The target is Profilin, from *Salmonella enterica*: MQHVDIRSQIITGAWEIDSDMKFCELHGDVAEVFNDATKSFVGVKYSPVLYVGKQVVSGCNYMFVCKQILSTEHKDTHVVKMVVYKPVAGKAEILSVEQLL
The starting binder is a nanobody, numbered sequentially along its chain: QVQLVESGGGLVQAGGSLRLSCAASGFTSRNYFTWWYRQAPGKEREWVAAIRWLSGSTWYADSVKGRFTISRDNAKNTVYLQMNSLKPEDTAVYYCNVQILRRRGGFDNYWGQGTQVTVSA

Backbone model:
């Protein structure tokens, strides 16, 4: 049983920020989650800029800032905030994509 | 249970116009992007135009810019491709692809069956 800090639940709604986050680098399980959720889309490619943090649910939610690159001739590009849900068993799925720029 | 139907293709003389439709039914989810592609015999499928449903933003291949217009009708859940000043090199089967965000998360892409456009010299 994990120890639960009441302060962290009150403050953040249980989001845990990755204090070691680095631009354009994903490592380990986070990289696998991102790749699993973002592979094989028609017309759109997602390239990670920043892994922001995670939120434990029944599974885990992961927050990213990434480039959304359209398969248009000029590779029209947006910056988006993406939340990915990874269930305990099964495929990671994008829950939301919010355009920032 | 999602169904996409392209329509509006046909035979037209160079300089003429056609309006393609991509009508979607069976959705309980939100449309995100719709893409038009075309494929001529013996050639690779190529992108033609796109629209983002929420903002109405549009993008076009340079070969069709100024001649083709993509638009949407939210009430009919339909995307249109207005093709003006048609040229023989526009001859192809035109396909729509609708990207949908499911209510529980995740994105799906659905392809239509295609509609033939033939432009005679």
């Amino acid at each position: 049983m994990q120890h639960v800090d009441i302060r962290s639940q009150i403050i953040t709604g249980a989001w845990e920020i990755d204090s070691d986050m680095k631009f354009c680098e994903l490592h380990g399980d986070v990289a696998e989650v991102f790749n699993d959720a973002t592979k094989s889309f028609v017309g759109v490619k997602y390239s990670p800029v920043l892994y922001v943090g995670k939120q434990v649910v029944s599974g885990c939610n992961y927050m990213f800032v990434c480039k959304q690159i359209l398969s248009t001739e000029h590779k029209d590009t947006h910056v988006v905030k993406m939340v990915v849900y990874k269930p305990v068993a099964g495929k990671a799925e994008i829950l939301s994509v919010e355009q920032l720029l | 249970q999602v169904q996409l139907v392209e329509s509006g293709g046909g035979l037209v003389q160079a300089g003429g116009s056609l309006r393609l439709s991509c009508a979607a039914s069976g959705f309980t989810s939100r449309n995100y992007f719709t893409w038009w592609y075309r494929q001529a015999p013996g050639k690779e499928r190529e992108w033609v135009a796109a629209i983002r449903w929420l903002s109405g933003s549009t993008w076009y291949a340079d070969s069709v810019k100024g001649r083709f217009t993509i638009s949407r009708d939210n009430a009919k859940n339909t995307v249109y491709l207005q093709m003006n000043s048609l040229k023989p090199e526009d001859t192809a089967v035109y396909y729509c692809n609708v990207q949908i965000l499911r209510r529980r998360g995740g994105f799906d892409n659905y392809w239509g069956q295609g509609t033939q456009v033939t432009v005679s010299a």

Every structure and outcome below is computed by a model, and none has been tested at the bench.

## Variant 1: Tyr32Arg and Arg52Tyr

This variant replaces Tyr32 in CDR1 with Arg and Arg52 in CDR2 with Tyr. It is predicted to rank far lower than the parent sequence, meaning the best design so far, which here is the starting one. In the parent sequence, Tyr32 hydrogen-bonds to the target's Gln68, while Arg52 only grazes the target's Gln99. With both edits in place, the model no longer settles on a binding position, so the new contacts cannot be read. A likely factor is the swap of a neutral aromatic ring for a charged chain at position 32, but the two edits arrive together and neither can be blamed alone. The parent sequence stays as it is.

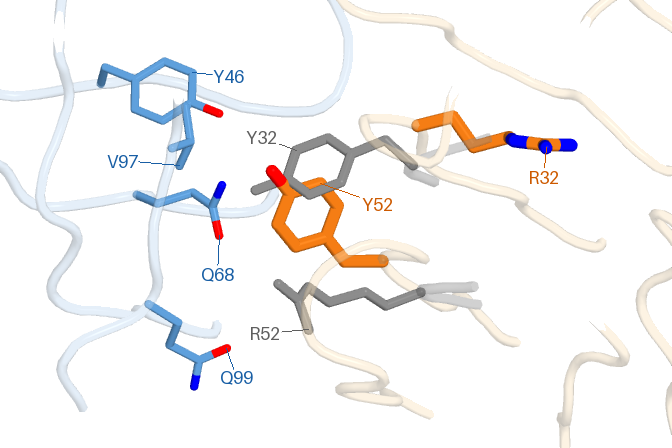
Tyr32Arg and Arg52Tyr near the target's Tyr46, Gln68, Val97 and Gln99, with old side chains gray, new ones orange and target residues blue. Only one of the repeated predictions is pictured each time, with dashes for its possible hydrogen bonds; a bond that most other predictions lack is treated as absent in the text.

## Variant 2: Phe33Asn

One edit in CDR1, Phe33Asn, is expected to reduce affinity greatly. Phe33 lies against the target's Val44, Gln68 and Leu70, a patch that is largely greasy. Asn is smaller and polar, so it probably gives up much of the hydrophobic packing that Val44 and Leu70 offer. The model finds no dependable placement for the binder once the ring is gone, and the parent sequence is kept.

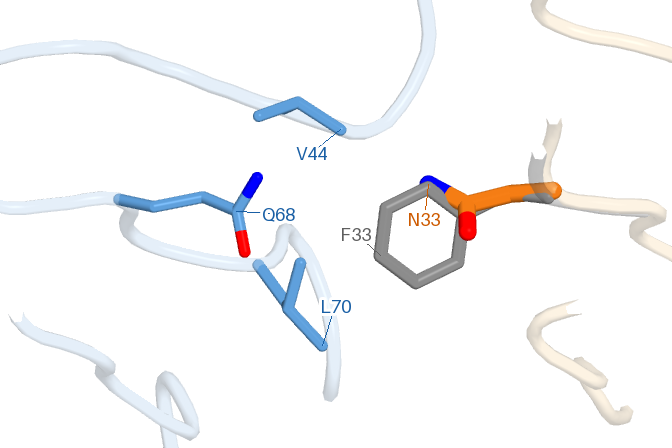
Phe33Asn, laid onto the parent sequence's pose, near the target's Val44, Gln68 and Leu70.

## Variant 3: Arg102Tyr and Asn109Asp

Two CDR3 edits come together here, Arg102Tyr and Asn109Asp, and the pair is expected to hurt binding badly. In the parent sequence, Arg102 forms a salt bridge with the target's Glu93, and Asn109 rests against the target's Val42. Tyr carries no positive charge, so the salt bridge cannot survive the first edit; the second puts a negative charge beside a greasy valine. Either change could plausibly matter, and this variant does not separate them. The predicted complex loses its definition, and the parent sequence carries on.

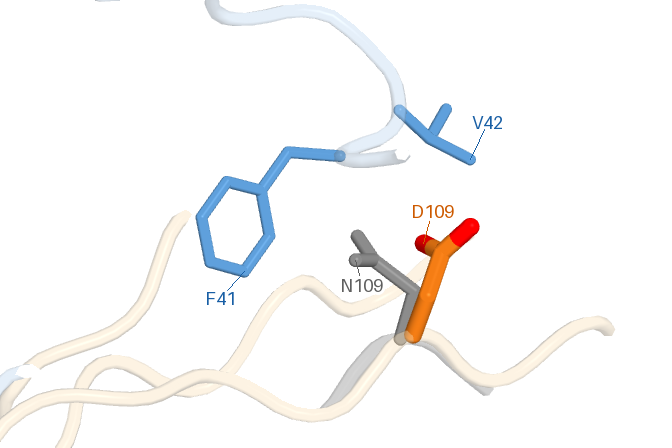
Asn109Asp, laid onto the parent sequence's pose, near the target's Phe41 and Val42.

## Variant 4: Asn109Ile

Here Asn109 in CDR3 becomes Ile, with nothing else altered. The variant is predicted to rank far below the parent sequence. On paper the edit looks reasonable, since Asn109 sits against the target's Val42 and Ile is greasier. Yet the model loses confidence in how the two proteins meet. The parent sequence's contacts do not explain this; one inference is that the position needs a polar side chain. The edit is not carried forward.

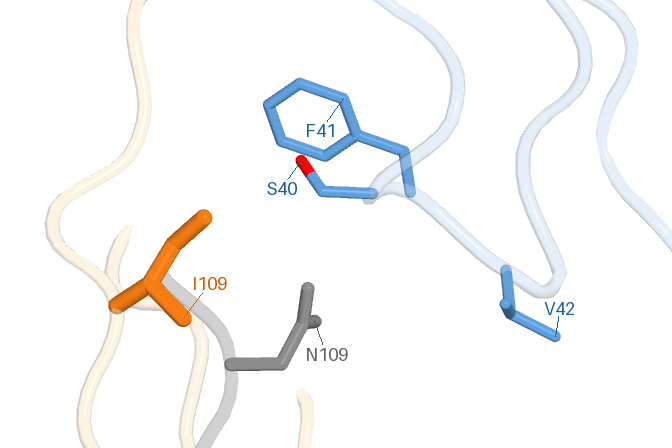
Asn109Ile near the target's Ser40, Phe41 and Val42.

## Variant 5: Phe33Val and Asn97Tyr

This variant pairs Phe33Val in CDR1 with Asn97Tyr in CDR3. Together they are expected to reduce affinity by a large margin. Phe33 covers the target's Val44, Gln68 and Leu70, and Asn97 touches the target's Val42. Val keeps the greasy character at position 33 but is much smaller than Phe, so it probably covers less of that patch. Tyr, in turn, brings a bulky ring to position 97. No reliable arrangement emerges, the two effects stay tangled, and the parent sequence is unchanged.

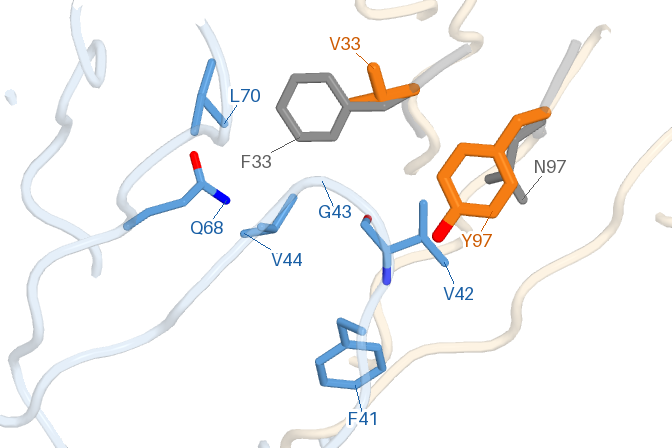
Phe33Val and Asn97Tyr, laid onto the parent sequence's pose, near the target's Phe41, Val42, Gly43, Val44, Gln68 and Leu70.

## Variant 6: Asn109Trp

Asn109 in CDR3 is now edited to Trp, and the predicted rank falls far below that of the parent sequence. The original Asn is a compact side chain resting on the target's Val42. Trp offers a large aromatic surface, but it is also far bulkier, and the likeliest reading is that the space here does not accommodate it. The model cannot place this binder with any assurance. The parent sequence remains the one to build on.

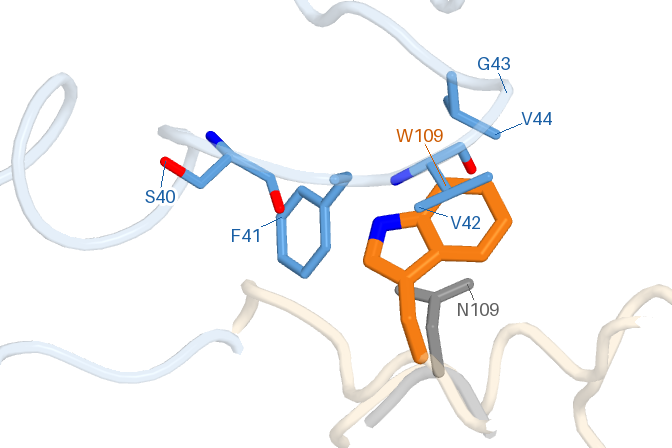
Asn109Trp, laid onto the parent sequence's pose, near the target's Ser40, Phe41, Val42, Gly43 and Val44.

## Variant 7: Trp59Thr and Phe107Tyr

The edits are Trp59Thr in CDR2 and Phe107Tyr in CDR3, and the combination is expected to hurt severely. Trp59 spreads across the target's Leu70, Thr72, Asp76 and His78, while Phe107 packs against the target's Phe41, Ile94 and Val97. Thr is far too small to cover what Trp covers, which probably costs a good deal. Phe107Tyr is the gentler change, adding only a hydroxyl, but its share is unknown. The binding position becomes uncertain, and neither edit is kept.

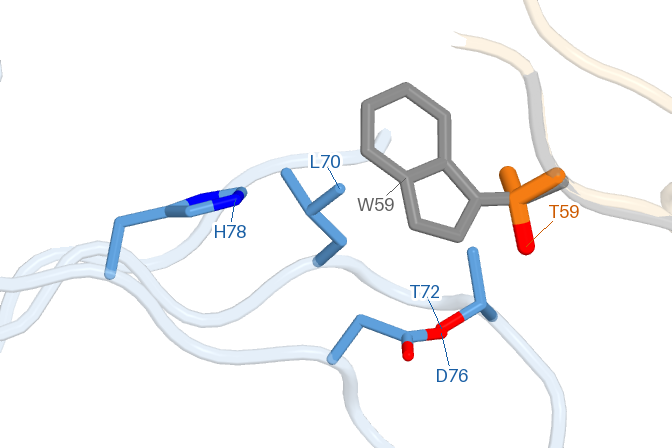
Trp59Thr, laid onto the parent sequence's pose, near the target's Leu70, Thr72, Asp76 and His78.

## Variant 8: Arg102Phe

With Arg102Phe as the only edit, in CDR3, the variant is predicted to rank far lower. Arg102 makes a salt bridge with the target's Glu93. Phe is uncharged and cannot replace that attraction, so the acid is probably left without its partner. The model then fails to commit to a binding position. Because this edit stands alone, the predicted loss belongs to position 102, and the parent sequence keeps its Arg.

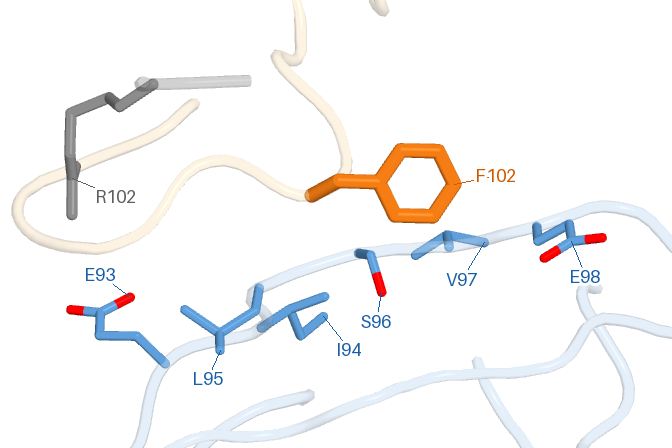
Arg102Phe, laid onto the parent sequence's pose, near the target's Glu93, Ile94, Leu95, Ser96, Val97 and Glu98.

## Variant 9: Arg52His and Gly105Pro

Arg52His in CDR2 is combined with Gly105Pro in CDR3, and affinity is expected to drop sharply. Neither residue does much in the parent sequence: Arg52 brushes the target's Gln99, and Gly105 lightly meets the target's Ile94 and Leu95. Lost contacts therefore explain little. Gly is the most flexible residue and Pro among the most rigid, so a disturbed loop is a fair guess, though the His edit cannot be cleared. The complex is no longer predicted with confidence, and the parent sequence stands.

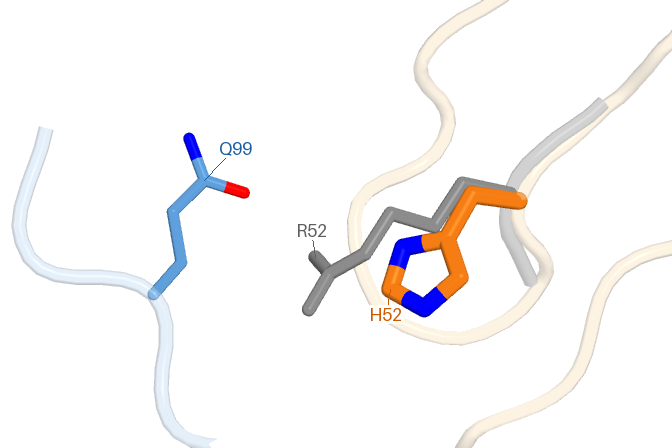
Arg52His, laid onto the parent sequence's pose, near the target's Gln99.

## Variant 10: Trp35Arg and Phe107Tyr

Trp35Arg in CDR1 joins Phe107Tyr in CDR3, and the outcome is a far lower predicted rank. Trp35 packs on the target's Gly43, Val44 and Leu70, and Phe107 on the target's Phe41, Ile94 and Val97. Arg brings a positive charge to a mostly greasy surface, a poor match that may account for much of the loss. Still, Phe107Tyr is present too, and its own effect remains unmeasured. The model gives no trustworthy placement, and the parent sequence is retained.

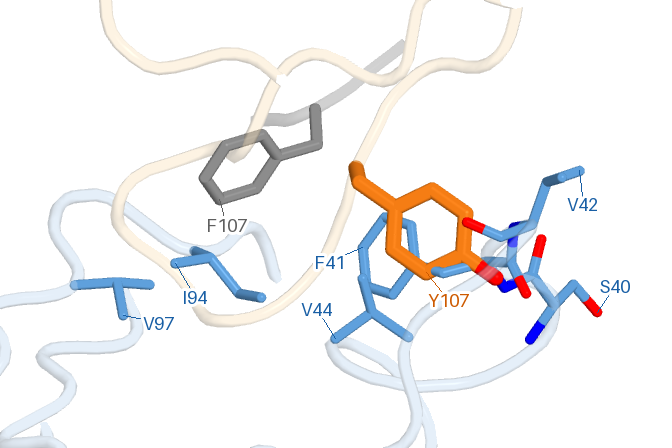
Phe107Tyr, laid onto the parent sequence's pose, near the target's Ser40, Phe41, Val42, Val44, Ile94 and Val97.

## Variant 11: Gly105Phe

Gly105 in CDR3 becomes Phe, a single edit that is expected to reduce affinity greatly. Gly105 has no side chain and makes only slight contact with the target's Ile94 and Leu95. A large ring might seem welcome beside two greasy residues, but the predicted complex falls apart instead. Sheer bulk is the probable problem. The parent sequence keeps Gly here.

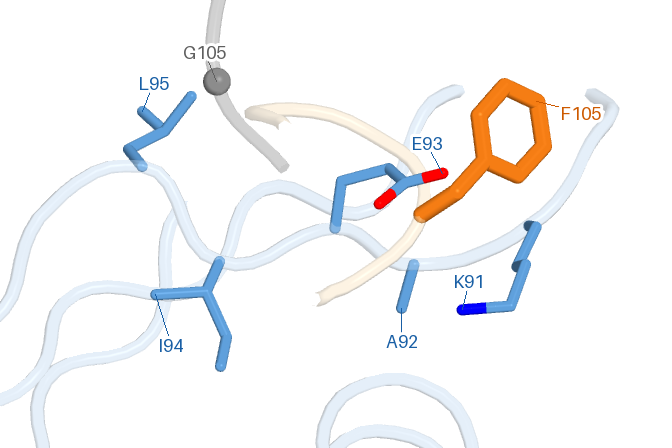
Gly105Phe, laid onto the parent sequence's pose, near the target's Lys91, Ala92, Glu93, Ile94 and Leu95.

## Variant 12: Gly105Lys

At the same CDR3 position, Gly105Lys is also expected to hurt by a wide margin. The parent sequence's Gly lies close to the target's Ile94 and Leu95 without holding either firmly. Lys is long and charged, which suits neither neighbor, and like Phe it adds bulk where there was none. The model cannot say with confidence where this binder sits, so the edit is dropped.

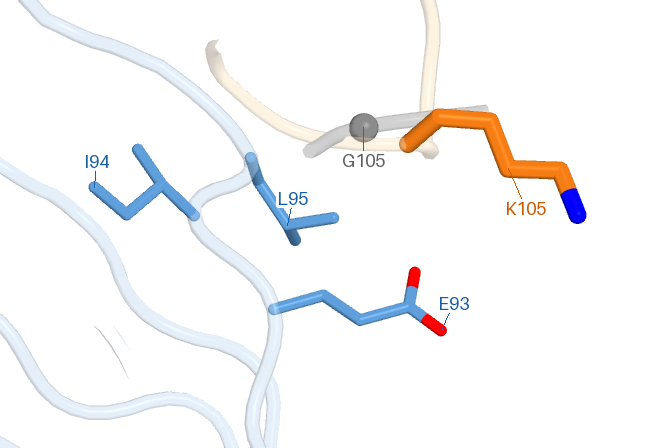
Gly105Lys near the target's Glu93, Ile94 and Leu95.

## Variant 13: Asn31Phe and Gln99His

This variant joins Asn31Phe in CDR1 to Gln99His in CDR3. It is predicted to rank far higher than the parent sequence and becomes the new one. Gln99 had only skimmed the target's Phe41, Val42 and Val44. His99 packs on Phe41 and Val44, and its side chain hydrogen-bonds to the backbone of Val42. An aromatic ring that is also polar plausibly suits this mixed spot. Position 31 has no steady target contact before or after, so the contacts give Phe31 no clear role, though its effect is not isolated. Elsewhere, Arg52 gains a hydrogen bond to the target's Gln99, while Asp62 loses one to the target's His74.

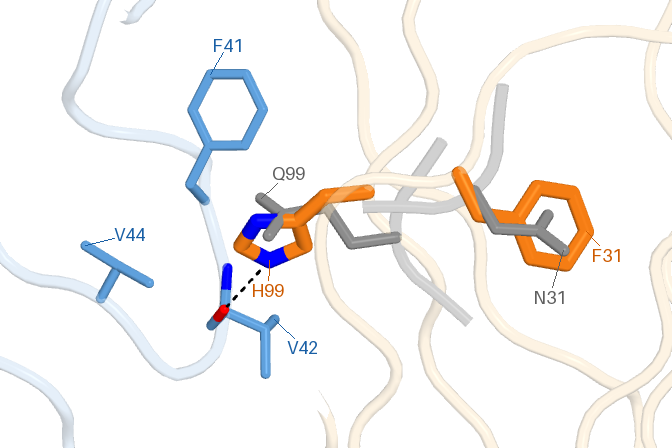
Gln99His and Asn31Phe near the target's Phe41, Val42 and Val44.

## Variant 14: His99Thr

Now His99 in CDR3 is edited to Thr, with Phe31 left in place. The variant is expected to reduce affinity greatly. The packing on the target's Phe41 and Val44 disappears, as does the hydrogen bond to the Val42 backbone; Thr99 merely grazes Val42. Phe107 also loses its backbone-to-backbone hydrogen bond with the target's Ile94. Thr is polar but small and has no ring, which probably explains the lost packing. The parent sequence keeps His99.

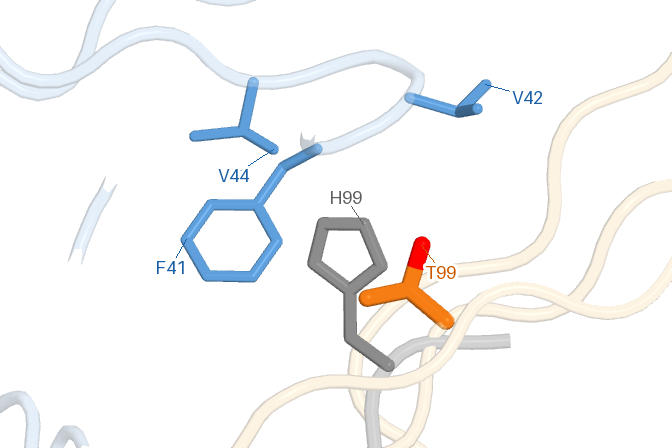
His99Thr near the target's Phe41, Val42 and Val44.

## Variant 15: Asn109Lys

The edit Asn109Lys, in CDR3, sends the predicted rank far down. In the current parent sequence, the Asn109 side chain hydrogen-bonds to the backbone of the target's Ser40 and Val42 and packs on Phe41. Lys is longer and positively charged, so it probably cannot reproduce this compact set of contacts. The binding position is no longer well defined, and Asn109 stays.

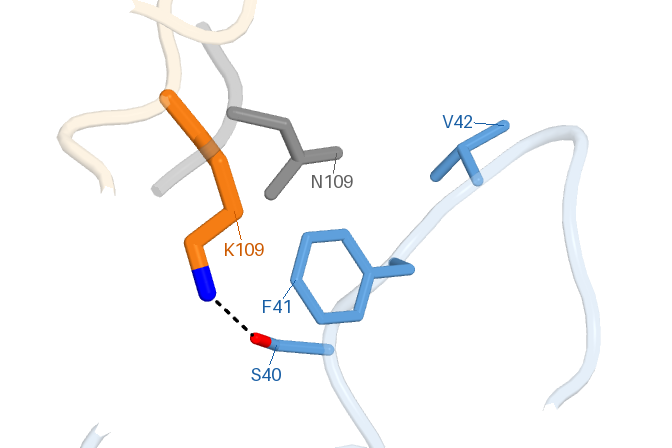
Asn109Lys near the target's Ser40, Phe41 and Val42.

## Variant 16: Arg52Tyr

Arg52Tyr in CDR2 returns, this time alone and beside His99. It is expected to help, by a clear but not dramatic step, and becomes the new parent sequence. Arg52 hydrogen-bonds to the target's Gln99; Tyr52 keeps such a bond and also packs on Gln99 and His78. An aromatic ring able to hydrogen-bond plausibly serves both neighbors. Around it, Phe33 now reaches His78, Lys65 forms a salt bridge with the target's Glu73, and the Tyr32 side chain bonds to the backbone of Val97 instead of to Gln68.

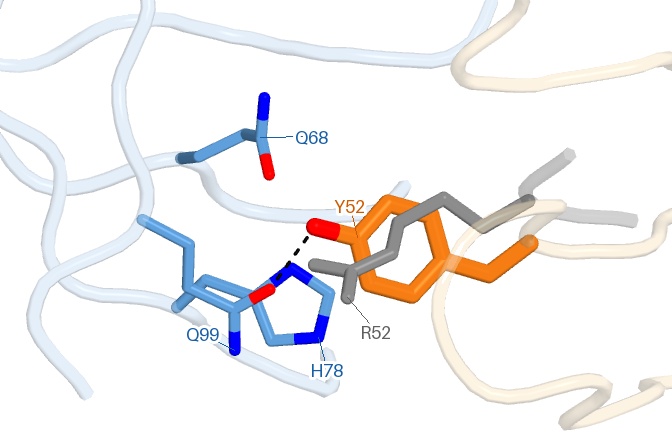
Arg52Tyr near the target's Gln68, His78 and Gln99.

## Variant 17: Asn97Tyr and Leu101Ile

Two CDR3 edits, Asn97Tyr and Leu101Ile, are predicted to rank far below the parent sequence. Locally, position 97 looks improved: Tyr97 still packs on the target's Val42 and adds a side-chain hydrogen bond to its backbone. Leu101 had only a faint touch on the target's Leu95, which Ile101 loses. Farther away, Phe33 gives up His78 and Trp35 gives up Thr72. The contacts do not fully explain so large a drop; the bulk of Tyr97 may disturb its surroundings, but the edits are not separated. Neither is adopted.

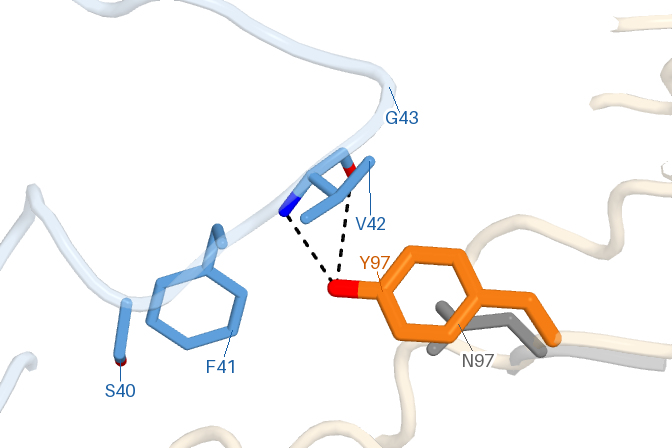
Asn97Tyr near the target's Ser40, Phe41, Val42 and Gly43.

## The best design

The overall best is variant 16, which carries Asn31Phe, Gln99His and Arg52Tyr and is predicted to rank far higher than the starting binder: QVQLVESGGGLVQAGGSLRLSCAASGFTSRFYFTWWYRQAPGKEREWVAAIYWLSGSTWYADSVKGRFTISRDNAKNTVYLQMNSLKPEDTAVYYCNVHILRRRGGFDNYWGQGTQVTVSA

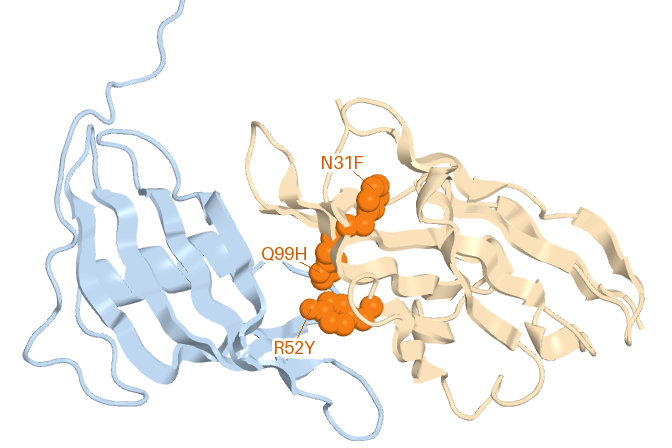
The whole final complex, with the target pale blue, the binder pale orange and the side chains that differ from the start shown as orange spheres.

## What this target wants from a binder

The predictions favor broad aromatic side chains over the target's greasy strand surface. Phe33 covers Val44 and Leu70, and Asn fails there on its own; Val also fails, though alongside another edit. Trp35 and Trp59 look similarly important, but their replacements are tested only in company, as is Phe107Tyr.

Two positions favor rings that can also hydrogen-bond: His99, beside Phe41, Val42 and Val44, and Tyr52, beside His78 and Gln99. Tyr52 helps in the His99 background; its earlier appearance with Tyr32Arg does not show what it does alone in the starting binder.

Charge is favored where it meets its opposite, as with Arg102 facing Glu93. Position 109 favors Asn, which is small, neutral and polar: Ile, Trp and Lys each fare far worse alone, and Asp does so alongside another edit. Position 105 favors Gly, since Phe and Lys both fail alone and Pro fails in a pair.

The predictions advise against shrinking the aromatic residues, adding bulk at 105 or 109, or giving up the positive charge at 102. They also counsel caution at position 97, where a better local contact does not bring a better predicted binder.